The target is large ribosomal subunit protein uL30 from Thermotoga petrophila.

Target sequence: MPKKLKIKLVKSPIGYSWDQKDTVKRLGLRKLNQIVVKDDLPQIRGMIRKVRHLVEVEEIEEGGSNA

Starting minibinder sequence: GYEVDERRTVSPGIVIEIYFWPDYNEWAVFIDGEEIEAGRAESIEGVLFDIEFVLLNALPEREEELLPKIAEFKREIRKAFRESRRDMGLPPNQ

The predicted pose of the binder on its target:
Amino acid sequence: MPKKLKIKLVKSPIGYSWDQKDTVKRLGLRKLNQIVVKDDLPQIRGMIRKVRHLVEVEEIEEGGSNA
Amino acid sequence: GYEVDERRTVSPGIVIEIYFWPDYNEWAVFIDGEEIEAGRAESIEGVLFDIEFVLLNALPEREEELLPKIAEFKREIRKAFRESRRDMGLPPNQ
């Protein structure tokens, strides 16, 4: 049941901890209002949780297979 | 007022100033002589992240041009930071 997460950077990471900045970077977010799409995986959800105050998240289904 | 520890030109018209302190580091970004943003972060990686973030958000149309220049700048600053920590008798970035 692969799902996708649409993640948008809505607040600047300047002024937050390095761990939070590094998490934003590892999600592939480099600019304000940038959107990335990631697989819905536990490590991705953990990263989102760490920076939940900086991002908006939408669960989506794209090109998924129903096995 | 402070003496800057590093003043580097990333690309013509883009100047970065950095000040190294034992517990945090300060930075400022200038574009065409105007200070766009300044701040501080505890780690040098946080400083470098903030500088890149400011530049890419201020000059999004120049991203492809600036990314390799920012990468070179970051390598140079990491080296300068390590030397500064050694000169202050402080532990390296570990």

Every structure and every change in binding described here is a computed prediction, not a measurement.

## Candidate 1: Position 67

The first substitution is leucine 67 to glutamate, in the binder's second helix, and the predicted binding call is a slight gain. Leu67 only grazes the target's Arg30, whereas Glu67 forms a salt bridge with it. Placing a negative charge beside that positive side chain probably accounts for the benefit, even though the binder's Asp50 loses its packing against the target's Lys21. This candidate becomes the parent sequence, the design on which further substitutions are made.

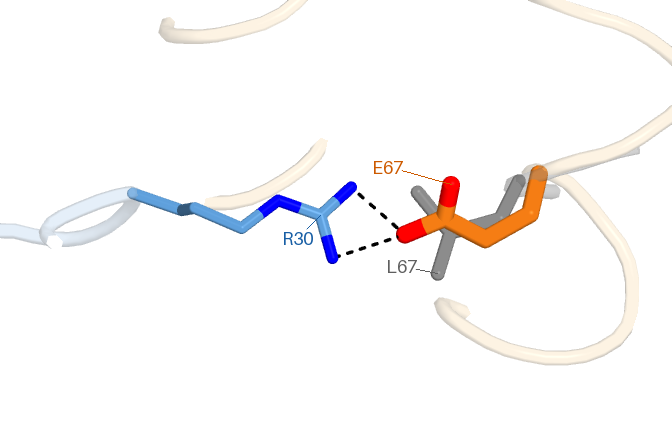
Leucine 67 to glutamate beside the target's Arg30, with the old side chain in gray, the new one in orange and the target residue in blue. Throughout, dashed lines are the polar contacts of just the one model drawn; the description keeps to bonds found in a majority of the models.

## Candidate 2: Positions 34 and 43

Glutamate 34 to valine, in the fourth strand, and serine 43 to lysine, in a loop, leave the predicted affinity essentially unaltered. Position 34 makes no lasting contact with the target in either form. The longer Lys43 lies against the target's Trp18, which Ser43 hardly reaches, but the binder's Phe49 loses contact with that same ring. These changes may offset each other, and a new salt bridge from the binder's Glu45 to the target's Lys25 does not tip the balance. The parent sequence stays.

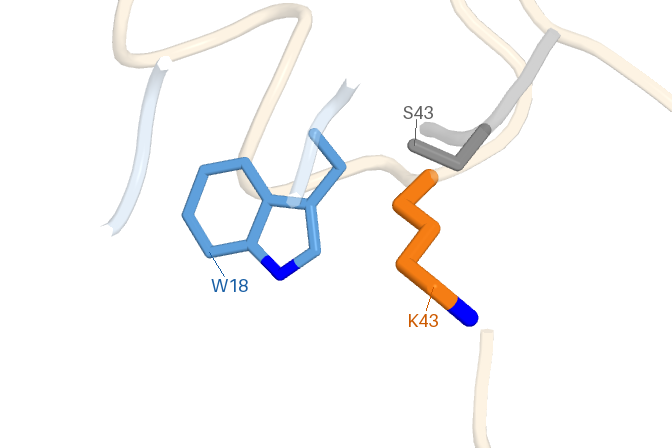
Serine 43 to lysine beside the target's Trp18.

## Candidate 3: Positions 21 and 84

The variant with tryptophan 21 to histidine, in a loop, and serine 84 to histidine, in the second helix, is predicted to be a stronger binder than the parent sequence. Neither position touches the target consistently, before or after. The contacts therefore don't explain the gain, and neither substitution can take the credit alone. Both are carried forward.

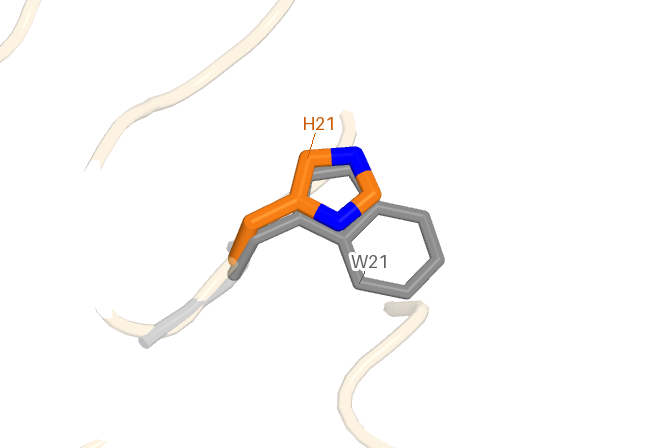
Tryptophan 21 to histidine, with no target residue near enough to draw.

## Candidate 4: Positions 25 and 43

With asparagine 25 to glutamine, in the third strand, and serine 43 to lysine, predicted affinity goes up. Position 25 has no stable contact with the target. Lys43 again settles against the target's Trp18 as the binder's Phe49 gives it up.

That same exchange brings no net gain in candidate 2, so the lysine's contact is an incomplete explanation. The accompanying substitution or the updated parent may matter. Gln25 and Lys43 both join the parent sequence.

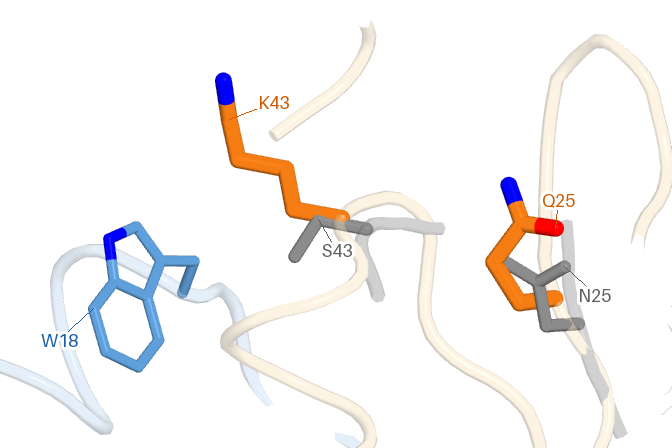
Serine 43 to lysine and asparagine 25 to glutamine, shown with the target's Trp18.

## Candidate 5: Positions 10, 43 and 67

This candidate combines valine 10 to leucine, lysine 43 to asparagine and glutamate 67 to aspartate. Its computed affinity improves slightly over the parent sequence.

Leu10, in the first strand, is no more engaged with the target than the valine. The other two substitutions preserve existing contacts with shorter side chains: Asn43 rests on the target's Trp18, and Asp67 keeps the salt bridge to its Arg30. The binder's Glu42 also gains packing against Trp18, which may help, although the individual effects can't be separated. All three substitutions are kept.

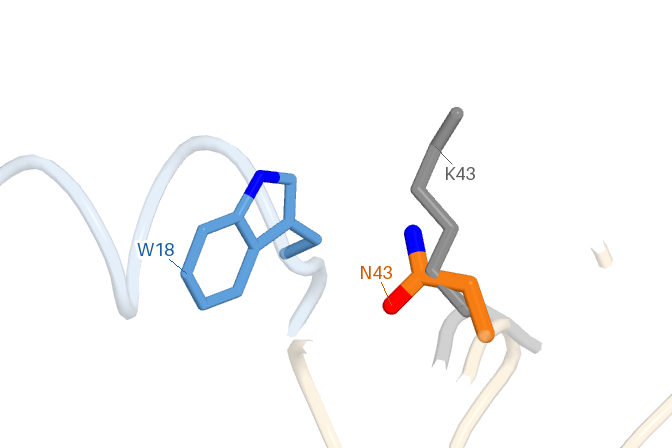
Lysine 43 to asparagine next to the target's Trp18.

## Candidate 6: Positions 30 and 84

Relative to the parent sequence, phenylalanine 30 to tyrosine and histidine 84 to tyrosine do not appreciably alter the modelled association with the target. Neither site, in the third strand and second helix respectively, holds a contact with it. The binder's Glu42 stops packing against the target's Trp18, which suggests that this packing alone counts for little. Neither tyrosine is retained.

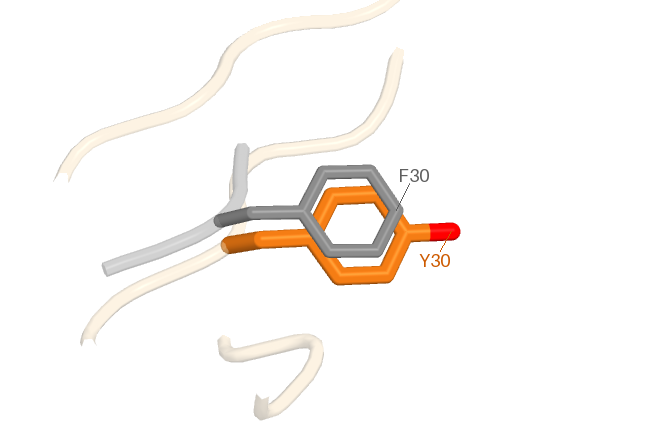
Phenylalanine 30 to tyrosine, with no target residue in drawing range.

## Candidate 7: Positions 12 and 76

For proline 12 to serine, in a loop, with glutamate 76 to isoleucine, in the second helix, the predicted binding call is no real change. Both sites lack lasting target contacts. Elsewhere, the binder's Asn57 gains packing against the target's Leu32, while the binder's Lys74 comes near the similarly charged target Lys25. A small benefit and a small repulsion could be cancelling out. The parent sequence is unchanged.

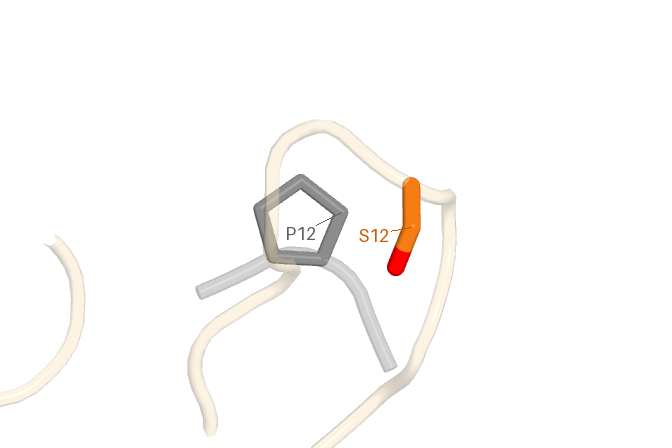
Proline 12 to serine, with the old binder overlaid on the new pose and no target residue close enough to show.

## Candidate 8: Position 37

Glutamate 37 to glutamine, in the fourth strand, leaves the expected affinity in the same class. Both side chains merely brush the target's Ile14. The substitution removes a charge while keeping nearly the same shape, and since that charge has no partner on the target, there is probably little to lose. It is not adopted.

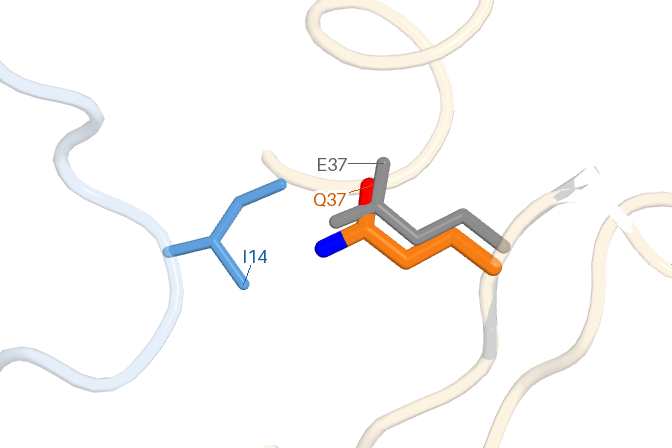
Glutamate 37 to glutamine near the target's Ile14.

## Candidate 9: Positions 3, 43 and 76

The variant carrying glutamate 3 to asparagine, asparagine 43 to leucine and glutamate 76 to isoleucine is predicted to bind much like the parent sequence. Positions 3 and 76 make no regular contact with the target. Leu43 leans on the target's Trp18 just as asparagine does, so this loop position seems to have no special need for a hydrophobic residue.

The binder also gains a backbone hydrogen bond from Pro60 to the target's Lys31 and loses Glu42's packing against Trp18. The candidate is set aside.

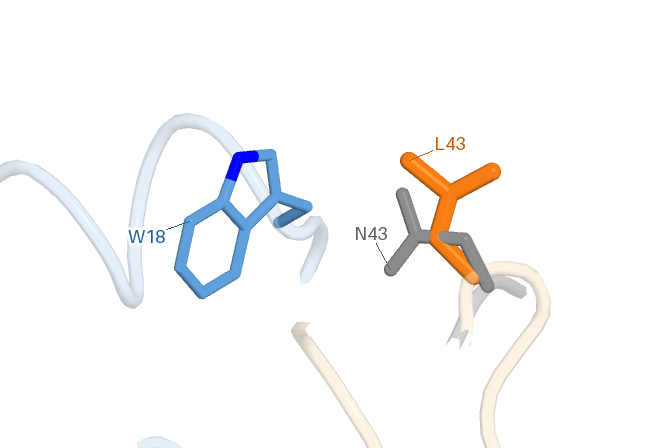
Asparagine 43 to leucine beside the target's Trp18.

## Candidate 10: Positions 42 and 49

With glutamate 42 to tyrosine, in a loop, and phenylalanine 49 to serine, in the first helix, predicted affinity goes sharply down. Glu42 lies against the target's Ser17 and Trp18 and hydrogen-bonds to the Trp18 backbone, and Tyr42 keeps none of this. Phe49 covers the target's Pro13, Lys21 and Val24, while the small, polar Ser49 reaches only Lys21.

Losing both a hydrogen bond and nonpolar packing plausibly explains the drop, though their shares are unknown. New polar contacts, including a salt bridge from the binder's Glu52 to the target's Lys25, do not make up for it. The parent sequence stands.

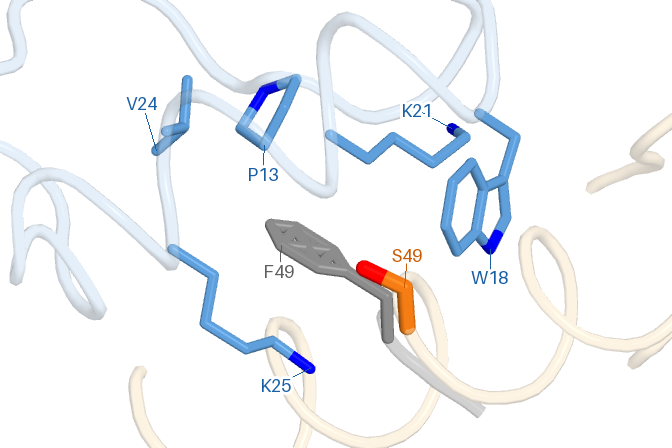
Phenylalanine 49 to serine among the target's Pro13, Trp18, Lys21, Val24 and Lys25.

## Candidate 11: Positions 27 and 37

Tryptophan 27 to tyrosine and glutamate 37 to leucine, in the third and fourth strands, give a computed affinity on par with the parent sequence. The two positions trade roles at the target's Ile14. The smaller Tyr27 only skims a residue that Trp27 presses against, while Leu37 makes the close contact that Glu37 lacks. Ile14 keeps a hydrophobic partner either way, which may be why little changes. Neither substitution goes forward.

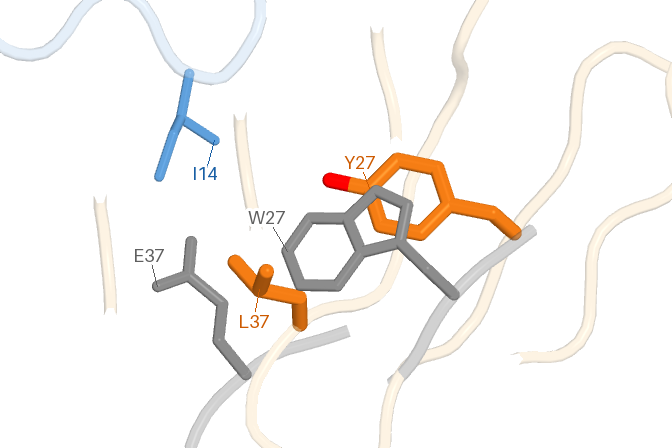
Tryptophan 27 to tyrosine and glutamate 37 to leucine around the target's Ile14, with the old binder overlaid on the new pose.

## Candidate 12: Positions 42, 54 and 57

Here glutamate 42 to tyrosine accompanies two substitutions in the first helix, valine 54 to tryptophan and asparagine 57 to phenylalanine. Relative to the parent sequence, they greatly weaken the modelled association.

Tyr42 again lets go of the target's Ser17 and Trp18. Trp54 reaches the target's Ile14, but the binder's Trp27 loses its own contact there. Phe57 touches the target's Leu32, yet its ring cannot reproduce Asn57's hydrogen bond to that residue's backbone. The added aromatic bulk appears to be a poor exchange for well-placed polar groups, and the candidate is dropped.

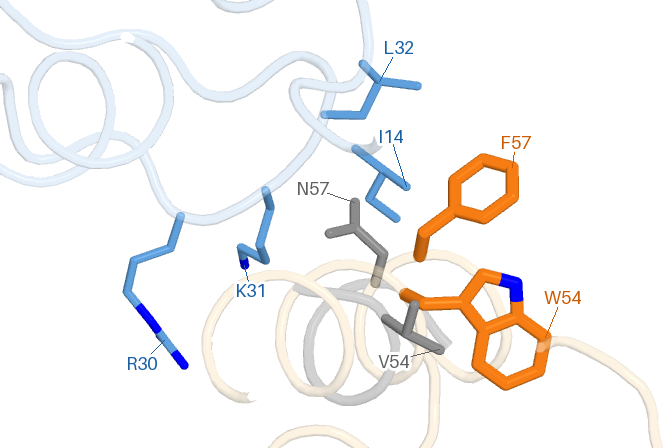
Asparagine 57 to phenylalanine and valine 54 to tryptophan, with the target's Ile14, Arg30, Lys31 and Leu32.

## Candidate 13: Positions 43, 53 and 56

For asparagine 43 to valine, phenylalanine 53 to histidine and leucine 56 to aspartate, the predicted binding call is a large loss. Phe53, in the first helix, sits at the heart of the interface, touching the target's Leu9, Ser12, Pro13, Ile14, Arg30, Lys31 and Leu32. The smaller, more polar His53 hydrogen-bonds to Ser12 but packs against only Pro13 and Ile14.

Asp56 gains a salt bridge to Arg30 as the binder's Glu52 loses its own. Val43 still touches the target's Trp18, although the binder's Glu42 and Glu45 stop packing there. The shrunken footprint at position 53 is the likeliest cause, but this combination doesn't isolate it. The parent sequence stays.

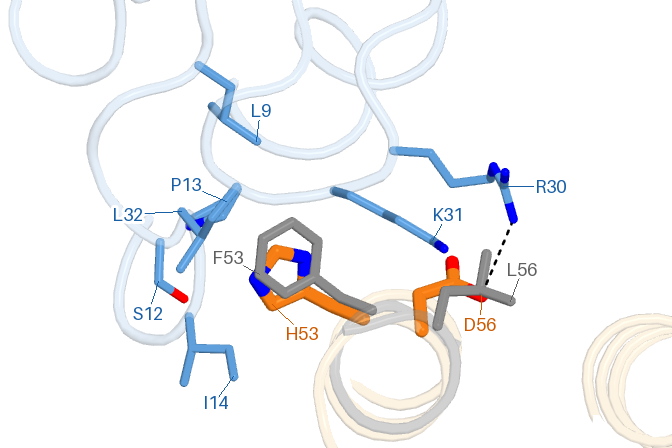
Phenylalanine 53 to histidine and leucine 56 to aspartate, with target residues including Ser12, Pro13, Ile14 and Arg30.

## Candidate 14: Positions 25 and 67

Glutamine 25 to tyrosine and aspartate 67 to leucine compromise the predicted affinity. Position 25 still has no lasting target contact. Leu67 touches the target's Arg30 but cannot pair with its charge, and Arg30 also loses its salt bridge to the binder's Glu63 and its packing with Leu56. Together with candidate 1, this suggests a preference for an acid at position 67, although Tyr25 could contribute. Both substitutions are discarded.

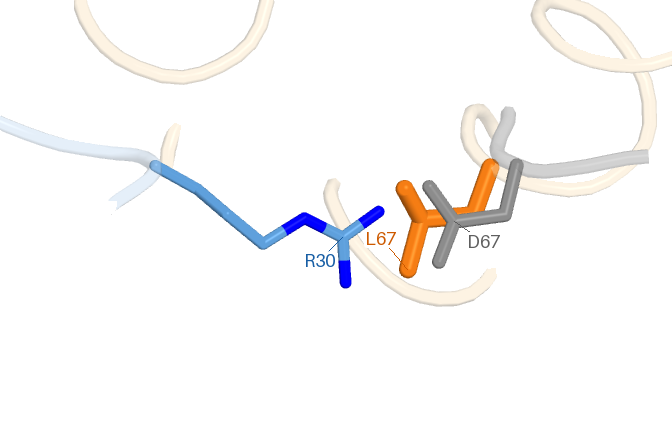
Aspartate 67 to leucine beside the target's Arg30.

## Candidate 15: Positions 56 and 57

The variant with leucine 56 to tyrosine and asparagine 57 to tryptophan is predicted to be a far weaker binder than the parent sequence. Leu56 lies along the target's Arg30 and Lys31, whereas Tyr56 retains only Lys31. Trp57 rests against the target's Leu32 but gives up asparagine's backbone hydrogen bond there and its contact with Lys31.

The binder's Glu52 and Asp67 also lose their salt bridges to Arg30. Two large neighboring rings seem to disturb this whole polar network, and neither is kept.

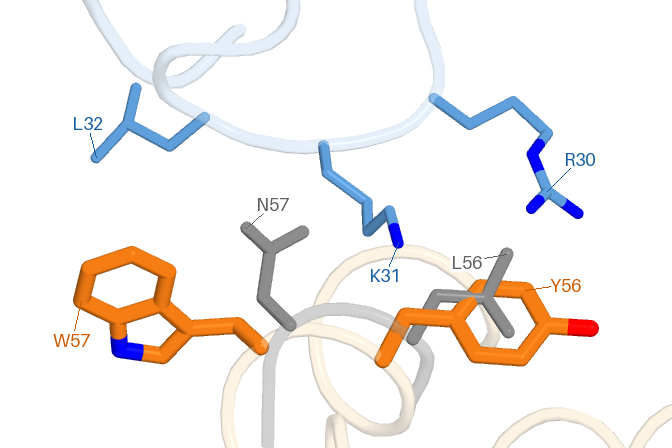
Asparagine 57 to tryptophan and leucine 56 to tyrosine, with the target's Arg30, Lys31 and Leu32.

## Candidate 16: Position 53

Phenylalanine 53 to glutamine, on its own, sends predicted affinity steeply down. Gln53 hydrogen-bonds to the backbone of the target's Leu29 and Arg30, but of the phenyl ring's broad packing only the contact with Pro13 survives. The binder's Trp27 also comes away from the target's Ile14.

As a lone substitution, this ties the loss directly to position 53. New hydrogen bonds apparently cannot replace a hydrophobic ring here, perhaps because polar groups must give up bonds to water to form them. Phe53 remains.

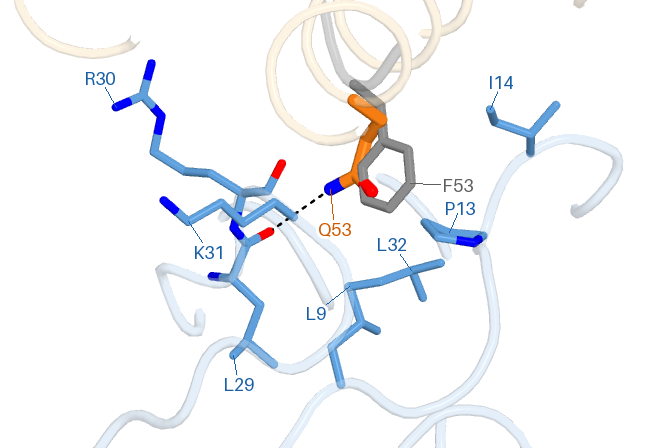
Phenylalanine 53 to glutamine among the target's Leu9, Pro13, Ile14, Leu29, Arg30, Lys31 and Leu32.

## Candidate 17: Positions 49, 53 and 60

With phenylalanine 49 to glutamine, phenylalanine 53 to asparagine and proline 60 to aspartate, computed affinity falls far below that of the parent sequence. In the parent, both rings pack around the target's Pro13 and its surroundings, while the loop residue Pro60 just grazes the target's Lys31.

The variant cannot be placed reliably on the target, so its contacts are unknown. Removing both rings plausibly takes away the interface's hydrophobic center, though Asp60 may play a part too. None of these substitutions is retained.

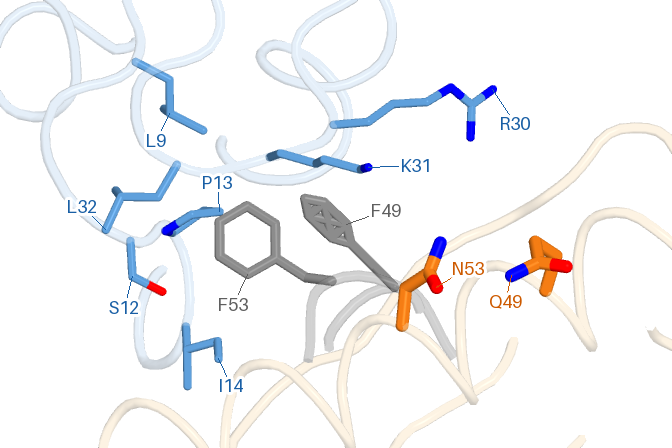
Phenylalanine 53 to asparagine and phenylalanine 49 to glutamine, with target residues including Leu9, Pro13, Ile14 and Leu32.

## Candidate 18: Position 30

Relative to the parent sequence, phenylalanine 30 to tyrosine alone leaves the modelled association about the same. As in candidate 6, the added hydroxyl finds no stable partner on the target, and the binder's Glu42 loses its packing against the target's Trp18 at no evident cost. The parent sequence is retained.

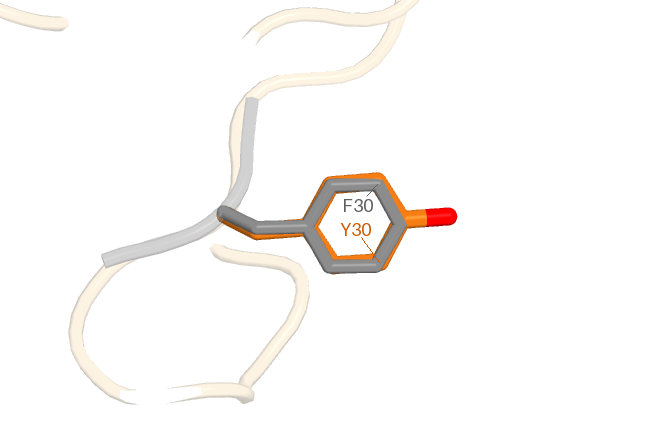
Phenylalanine 30 to tyrosine, with no target residue near enough to appear.

## What this target wants from a binder

The best design overall is candidate 5, which has a confidently modelled interface and is predicted to bind far better than the starting minibinder. Its net substitutions are valine 10 to leucine, tryptophan 21 to histidine, asparagine 25 to glutamine, serine 43 to asparagine, leucine 67 to aspartate and serine 84 to histidine. Of these, only Asn43 and Asp67 consistently touch the target, so the contacts leave part of the gain unexplained.

Final sequence: GYEVDERRTLSPGIVIEIYFHPDYQEWAVFIDGEEIEAGRAENIEGVLFDIEFVLLNALPEREEELDPKIAEFKREIRKAFREHRRDMGLPPNQ

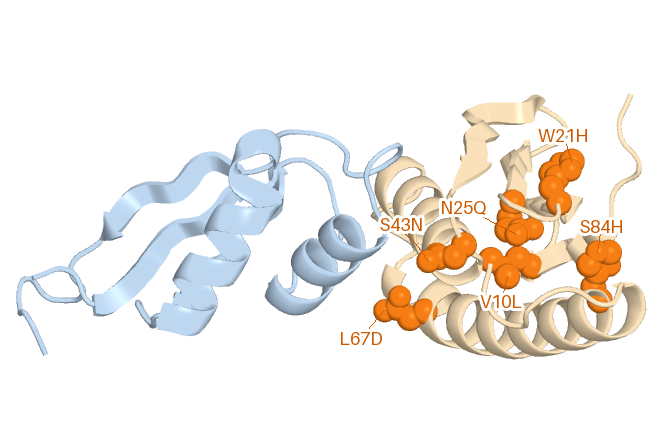
The whole final complex, with the target in pale blue, the binder in pale orange and side chains that differ from the start as orange spheres.

The predictions favor a hydrophobic center on the binder's first helix. The clearest evidence is for Phe53, whose ring spans the target's loops around Pro13 and Lys31. Phe49 appears to extend that surface toward the target's Lys21 and Val24, while a nonpolar side chain from the binder's strands, such as Trp27, covers the target's Ile14.

Around that center, they favor matched charges and hydrogen bonds to the target's backbone. Aspartate or glutamate at binder position 67 joins Glu52 and Glu63 around the target's Arg30, with the binder's Leu56 packed alongside. Asn57 and Glu42 bond to the backbone of the target's Leu32 and Trp18, respectively, and both look worth keeping, although neither is changed in isolation. Binder position 43 is more forgiving, with lysine, asparagine and leucine all reaching Trp18.

The predictions argue against polar replacements for the two phenylalanines, against losing the acid at position 67, and against combinations that put bulky aromatic rings at positions 42, 54, 56 or 57. On this target, a new contact is unlikely to help predicted binding if it comes at the cost of the central packing or the polar network around it.